Designing a nanobody against a carrier domain-containing protein from Euzebyales

Target sequence, possibly a single domain of the protein: MTDPSRPSRPDPRIATALRDLFGIPESDLRADAELDADLHLDSLSVVELQVALEESTGVRINPEDPSAIRTLGDLQSVLEAAIATGQPAFPSLKLSEDR

Starting nanobody, numbered sequentially rather than by an antibody scheme: QVQLVESGGGLVQAGGSLRLSCAASGNISSDYLVGWYRQTPGSQRELVATIEYDEDGYAGNTNYVDSVKGRFTISGDNAKNTVYLQMSSLKPEDTAVYYCNLWEFSSSIWPTGTYWGQGTQVTVSS

The predicted pose of the binder on its target:
């Protein structure tokens, strides 16, 4: 057994974002589904997805190798790594001069 | 690295116009997407408009959120490395801090770099 604990379904936040932003049903959310070819996402879709995930998690999504992100499983791994790192998605505003 | 500086915000009466500028410094040698977002206190940032650029600096598709269609126009000037948001028929509901944002892309649909400006305040009085 090399990795019996690997989830076969994406994080609920990914599933919710894909459904809410793009109408992609959960039945299409296989780990091997290609973001471009199978889910029909383009660069704008990915930007919207990244902003939505950063808003829902509060953490910065900044993968070390973006060219390696081709499938939904790759995206799941990137999100898990970003949550483990915990870097805030946006810089904090100074409290004495917010707004 | 890329740095973004917004300008052109201010106070304007309802029905008026403003033009926001997003000046980029640094080298961009990839496809990129420039967006304008806005945020009010206590809310998440809302996408307002985007413009796509190829690696040679030619502008492509633009997109707008429904609430600004017909009133706002996003455009760019390659010679100045600047993207504009022309805002017309402004409403009090357009009051927000406006942020410029740039996404770099290389050989994938996932961004290789992400940059945010510091924001510029737009206040629309009734």
């Amino acid at each position: 057994m090399t990795d019996p604990s690997r989830p076969s379904r994406p994080d609920p936040r990914i599933a919710t974002a894909l459904r809410d932003l793009f109408g992609i049903p959960e039945s299409d959310l296989r780990a091997d589904a290609e973001l471009d070819a199978d889910l029909h996402l383009d660069s704008l879709s990915v930007v919207e997805l990244q902003v939505a995930l950063e808003e829902s998690t509060g953490v910065r999504i900044n993968p070390e190798d973006p060219s390696a992100i081709r499938t939904l499983g790759d995206l799941q791994s990137v999100l898990e790594a970003a949550i483990a790192t915990g870097q805030p998605a946006f810089p904090s505003l100074k409290l004495s001069e917010d707004r | 690295q890329v740095q973004l500086v917004e300008s052109g915000g201010g106070l304007v009466q309802a029905g008026g116009s403003l033009r926001l500028s997003c000046a980029a410094s640094g080298n961009i040698s990839s496809d990129y997407l420039v967006g304008w977002y806005r945020q009010t206190p206590g809310s998440q940032r809302e996408l307002v408009a985007t413009i796509e650029y190829d690696e040679d600096g030619y502008a492509g598709n633009t997109n707008y959120v429904d609430s600004v269609k017909g009133r706002f126009t996003i455009s760019g000037d390659n010679a100045k490395n600047t993207v504009y948001l022309q805002m017309s028929s402004l409403k009090p509901e357009d009051t927000a801090v406006y942020y410029c944002n740039l996404w770099e892309f290389s050989s994938s649909i996932w961004p290789t770099g992400t940059y945010w400006g510091q924001g510029t305040q737009v206040t629309v009085s009734s």

All structures and binding outcomes here are computed predictions, and none comes from an experiment.

Problem 1. What does L33I, in the nanobody's CDR1 loop, do to the starting design?

Solution. Predicted affinity is about the same. Leu33 rests on target Val47, whereas Ile33 meets target Ser43 and Leu44, and binder Thr114 loses its backbone hydrogen bond to target Arg60. The exchange appears to be even. The starting design remains the parent, the best design so far, on which the next replacements are made.

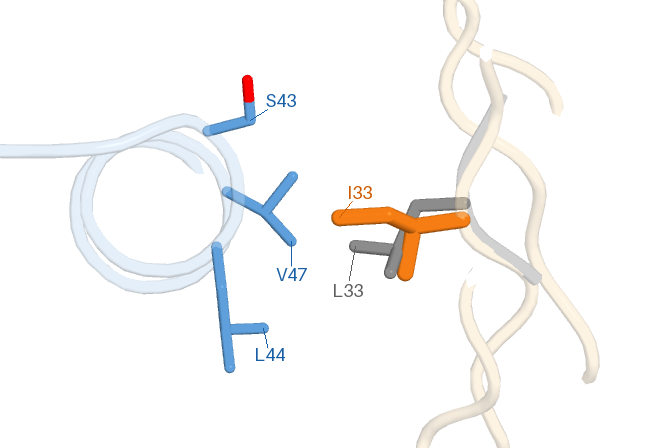
L33I beside target Ser43, Leu44 and Val47, with the old side chain gray, the new one orange and target residues blue. Throughout, dashed lines are the polar contacts of just the one model drawn; a bond that most other predictions lack is treated as absent in the text.

Problem 2. How does a design with S30N and Y32R, both in CDR1, compare?

Solution. It outperforms the parent in silico and takes its place. Neither position holds a steady contact before or after. Nearby, binder Leu33 gains target Leu44. In CDR3, Trp110 settles against target Gln50 while Phe105 leaves target Val47. The benefit may be indirect, and it cannot be assigned to either replacement alone.

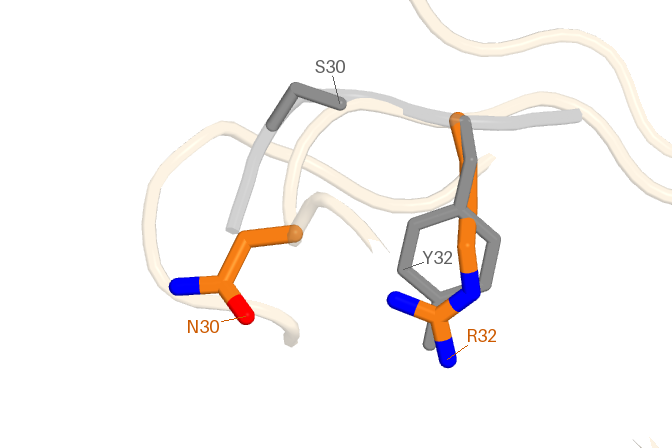
S30N and Y32R, with no target residue near enough to draw.

Problem 3. What follows from L33R in CDR1 with I109S and P111L in CDR3?

Solution. Predicted affinity is far lower, so the parent stays. In the parent, Leu33 touches target Leu44 and Val47, Ile109 touches target Leu35, Asp36 and Val46, and Pro111 only grazes the surface. The new design cannot be placed reliably, so its contacts are unknown. Polar side chains may suit these largely nonpolar patches poorly, and losing proline may reshape CDR3.

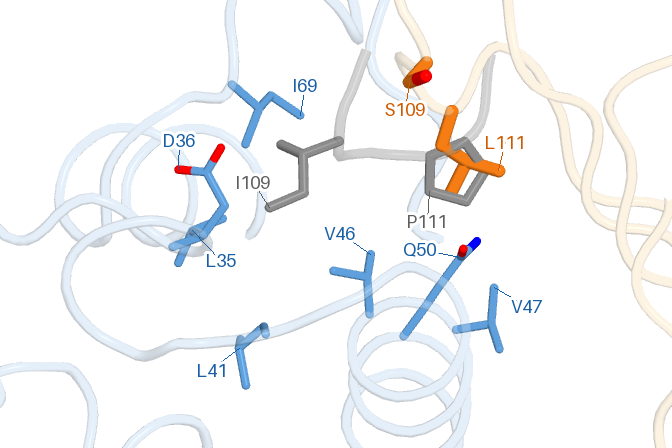
P111L and I109S laid onto the parent's pose, with target Leu35, Asp36, Val46, Val47 and Gln50.

Problem 4. Does D31E in CDR1 make a difference?

Solution. Predicted affinity is higher, and Glu31 is carried forward. The side chain keeps its charge and grows by one carbon, but neither version steadily touches the target. Binder Thr114 loses its backbone hydrogen bond to target Arg60. The contacts do not explain the gain.

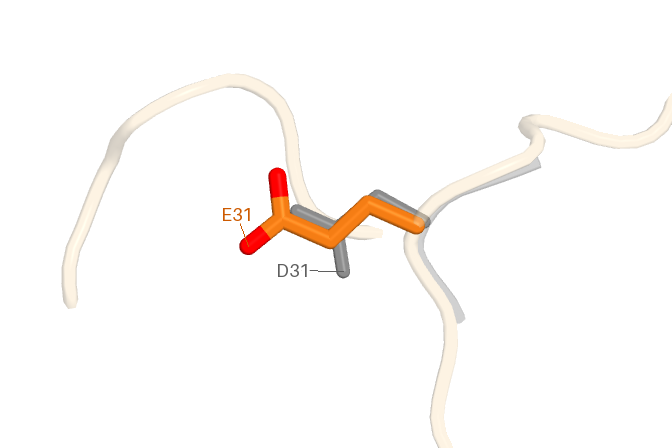
D31E, with no target residue within drawing range.

Problem 5. How do E52S in CDR2 and T114S in CDR3 fare together?

Solution. The design underperforms by a wide margin in silico and is dropped. Binder position 52 has no steady contact in either form. Thr114 hydrogen-bonds to target Gln50, whereas Ser114 makes a backbone hydrogen bond to target Arg60. Binder Trp103 also trades its hydrogen bond to that glutamine for packing. Losing both bonds may matter, but an indirect effect of E52S is also possible.

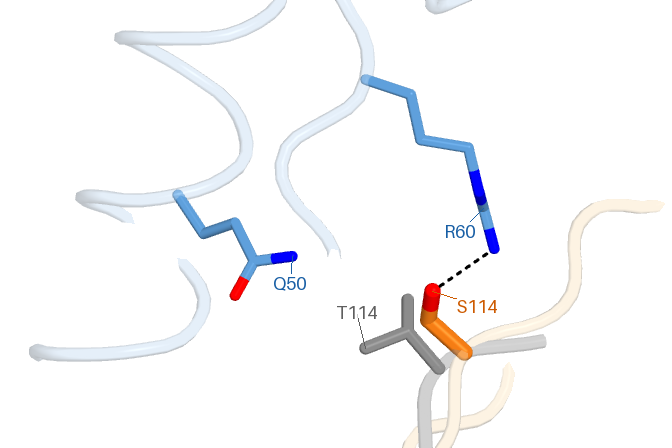
T114S with target Gln50 and Arg60.

Problem 6. What happens when L33P is combined with I109L and T112A in CDR3?

Solution. Predicted affinity falls far below the parent's, and none is kept. Binder Pro33 gives up target Leu44 and Val47, binder Ala112 gives up target Pro66, and binder Thr50 and Asn63 also lose target Leu44. Binder Leu109 keeps isoleucine's partners and adds target Asp42 and a backbone hydrogen bond to target Ser43. The packing lost around the other two replacements is thus the likelier cause.

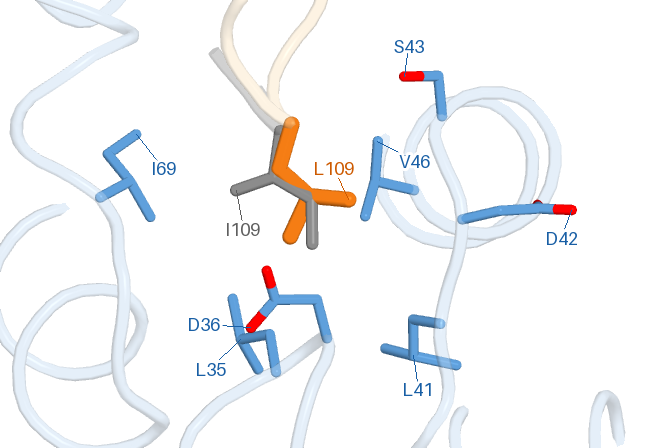
I109L among target Leu35, Asp36, Asp42, Ser43 and Val46.

Problem 7. What does T112V do by itself?

Solution. It underperforms in silico, and Thr112 stays. Valine swaps threonine's hydroxyl for a methyl group and still lies against target Pro66. However, binder Trp103 and Thr114 both lose hydrogen bonds to target Gln50, which may outweigh new packing by binder Trp103 and Phe105.

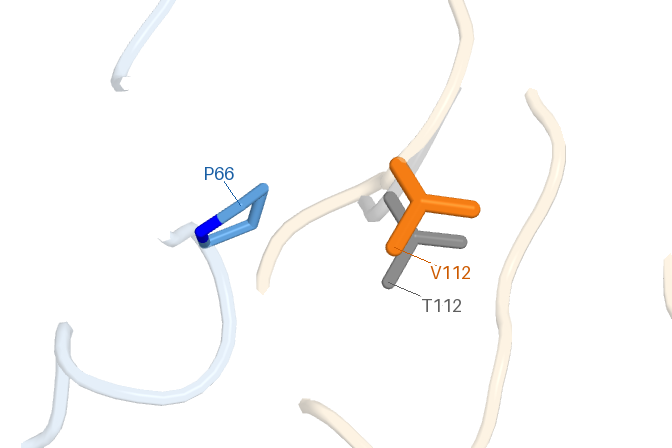
T112V next to target Pro66.

Problem 8. Where does L33Y, paired with S108D in CDR3, leave the design?

Solution. Its predicted affinity is much lower, and the parent stands. Binder Tyr33 keeps target Leu44 but loses Val47, while Asp108 touches target Ser67 as serine does. Binder Arg45, Leu47 and Thr50 lose target Glu55, Glu48 and Leu44, respectively. The bulky ring may unsettle this face of the nanobody, although the new charge could contribute.

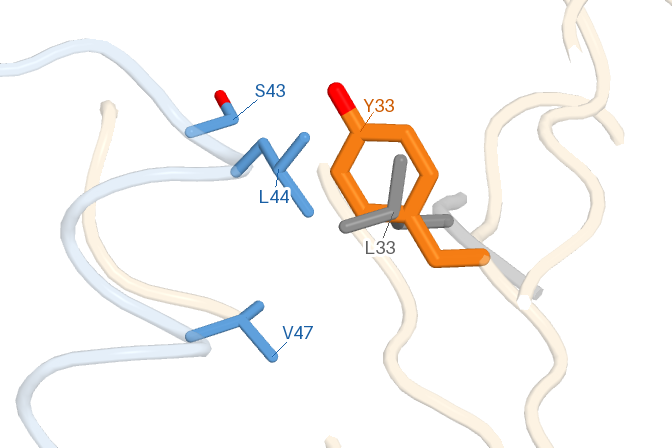
L33Y with target Ser43, Leu44 and Val47.

Problem 9. What is the effect of W103I and F105H in CDR3?

Solution. The design strongly underperforms in silico and is set aside. Binder Ile103 still meets target Val47 but cannot supply tryptophan's hydrogen bond to target Gln50. The more polar His105 loses phenylalanine's contact with target Ser43. Together they probably cover this target helix less well.

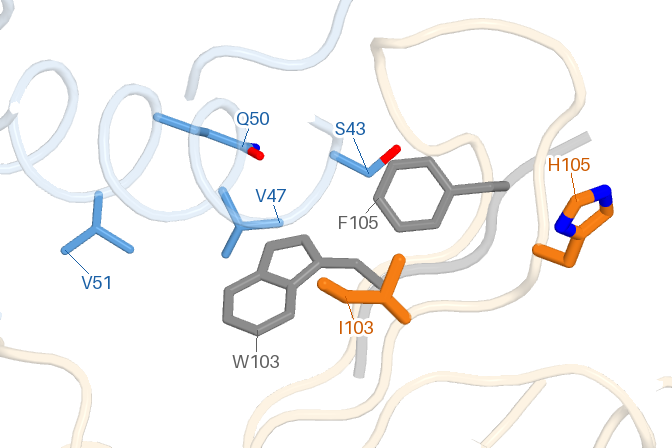
W103I and F105H with target Ser43, Val47, Gln50 and Val51.

Problem 10. How does the combination of L33I, W103F and T114S compare?

Solution. Predicted affinity is higher, and this design becomes the parent. Binder Ile33 adds target Ser43 to Leu44 and Val47. Binder Phe103 gives up the hydrogen bond to target Gln50 but lies across Val47, Gln50 and Val51. Binder Ser114 also loses its bond, only brushing target Gln50 and Arg60. Binder Phe105 gains target Val47, and Trp110 gains target Leu35 and Leu49, though Ile109 leaves target Leu35. Broader nonpolar packing plausibly more than repays the lost bonds, but no single replacement can claim the credit.

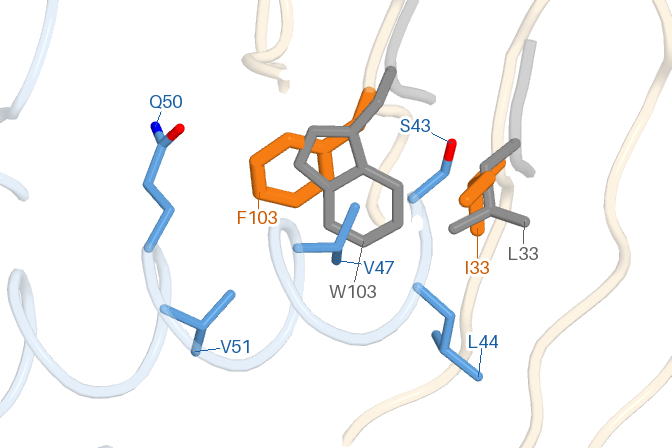
L33I and W103F with target Ser43, Leu44, Val47, Gln50 and Val51.

Problem 11. What comes of E55D in CDR2 together with I109L?

Solution. The design is level with the parent in silico and is not adopted. Neither acid at binder position 55 has a steady contact. Binder Ile109 touches target Asp36, whereas Leu109 reaches target Leu35, Asp42 and Val46. Lost packing, of binder Ser108 against target Ser67 and of binder Trp110 against target Gln50, may offset this.

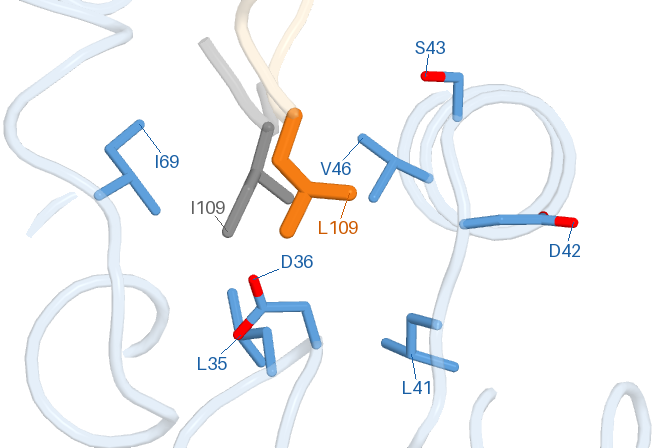
I109L near target Leu35, Asp36, Asp42 and Val46.

Problem 12. What does I109L do alone?

Solution. Predicted affinity is essentially unchanged, so Ile109 stays. The same contacts appear and disappear as in the previous design. This suggests that leucine causes the exchange and E55D adds little.

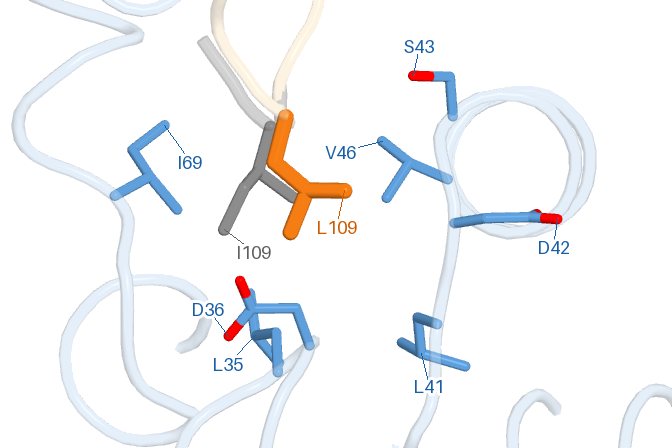
I109L with target Leu35, Asp36, Asp42 and Val46.

Problem 13. How does T112V fare on the current parent?

Solution. It roughly ties in silico and is not kept. Binder Val112 holds target Pro66, while binder Ser108 loses target Ser67. Unlike the parent in Problem 7, this one has no hydrogen bonds from positions 103 and 114 to target Gln50 to lose, which may be why valine is now tolerated.

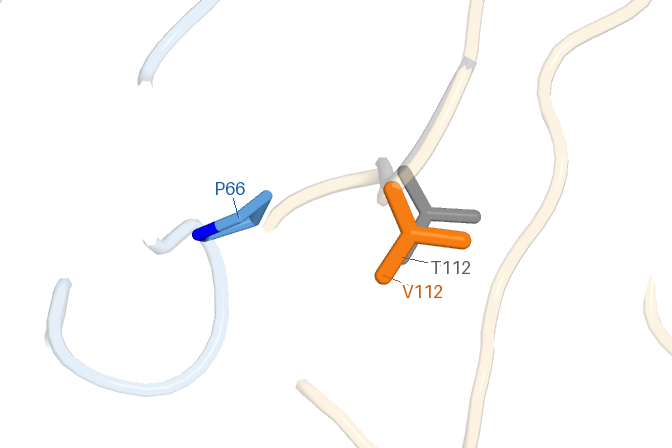
T112V beside target Pro66.

Problem 14. What if E55D, I109L and T112V are made together?

Solution. Predicted affinity hardly moves, and the parent is retained. Binder Leu109 exchanges target Asp36 for Asp42 and Val46, binder Val112 stays on target Pro66, and binder Trp110 loses its packing against target Gln50. Combining these conservative replacements reveals no hidden benefit.

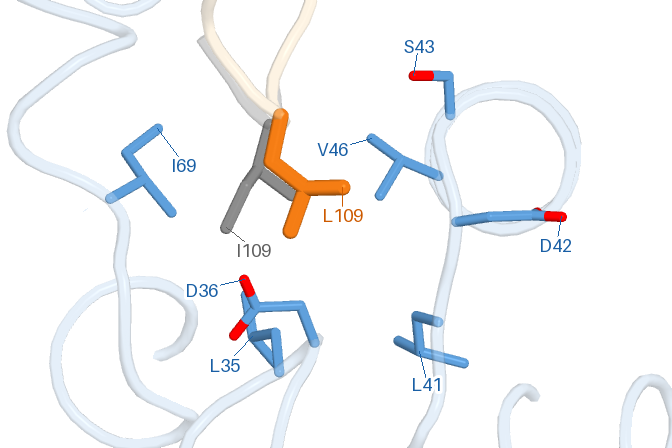
I109L among target Asp36, Asp42 and Val46.

Problem 15. What results from I33V with F105N and Y115F in CDR3?

Solution. The design underperforms heavily in silico and is discarded. The shorter Val33 loses target Ser43, Leu44 and Val47, and the polar Asn105 loses target Ser43 and Val47. Binder position 115 has no steady contact either way. The nanobody shifts, bringing Phe103 onto target Ser43 and Leu44, while framework Tyr37, Arg45 and Asn63 lose packing contacts. Weakening two nonpolar supports at once probably unseats it.

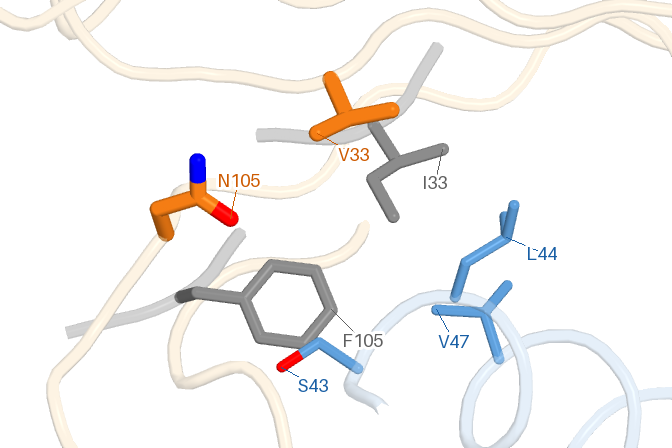
I33V and F105N with target Ser43, Leu44 and Val47.

Problem 16. How does a design with F105I and Y115W perform?

Solution. Its predicted affinity is similar to that of the parent, which stays. Binder Ile105 keeps target Ser43, but both it and binder Ile33 lose target Val47. Binder Trp115, like tyrosine, makes no steady contact. Binder Ile109 gains target Asp42 and Val46, perhaps compensating. A ring at position 105 therefore seems dispensable here.

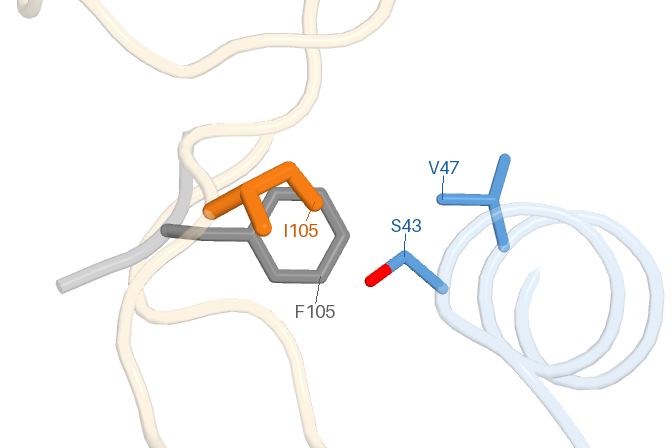
F105I with target Ser43 and Val47.

The best design overall comes from Problem 10. It carries S30N, D31E, Y32R, L33I, W103F and T114S, has a confidently modelled interface, and far outperforms the starting nanobody in silico.

Final sequence: QVQLVESGGGLVQAGGSLRLSCAASGNISNERIVGWYRQTPGSQRELVATIEYDEDGYAGNTNYVDSVKGRFTISGDNAKNTVYLQMSSLKPEDTAVYYCNLFEFSSSIWPTGSYWGQGTQVTVSS

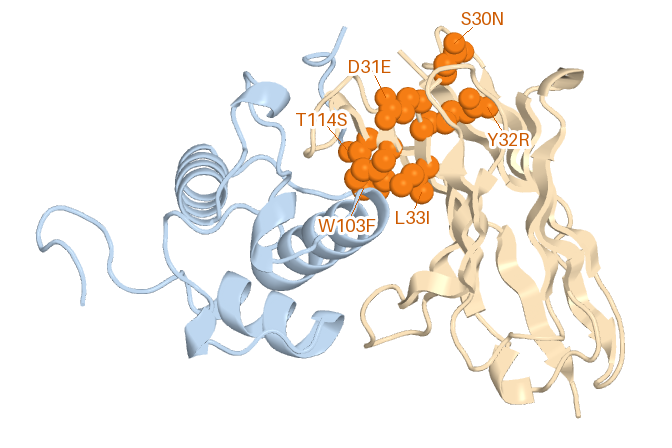
The final complex, with the target pale blue, the binder pale orange and side chains that differ from the start as orange spheres.

The predictions favor a binder that covers the target helix from Ser43 to Val51 with well-fitting nonpolar side chains. Binder Ile33, Phe103 and Phe105 converge on target Val47. Binder Trp110, never replaced, sits among target Leu35, Val46, Leu49, Pro63, Ile69 and Leu75 and hydrogen-bonds to target Gln50. Around this core, binder Thr50 and Asn63 meet target Leu44, binder Tyr37 and Trp116 meet target Val51, and binder Gln44 and Arg45 meet target Glu55.

On the binder, the favored choices are isoleucine or leucine at 33 and 109, an aromatic ring at 103, phenylalanine or isoleucine at 105, and threonine at 112, where tolerance of valine depends on the parent. Asn30, Glu31 and Arg32 are worth keeping despite lacking steady contacts. The predictions discourage giving up hydrogen bonds to target Gln50 without broad packing in return. They also disfavor designs with arginine, proline, tyrosine or valine at 33, isoleucine at 103, or polar side chains at 105 and 109, although each of these appears only alongside other replacements.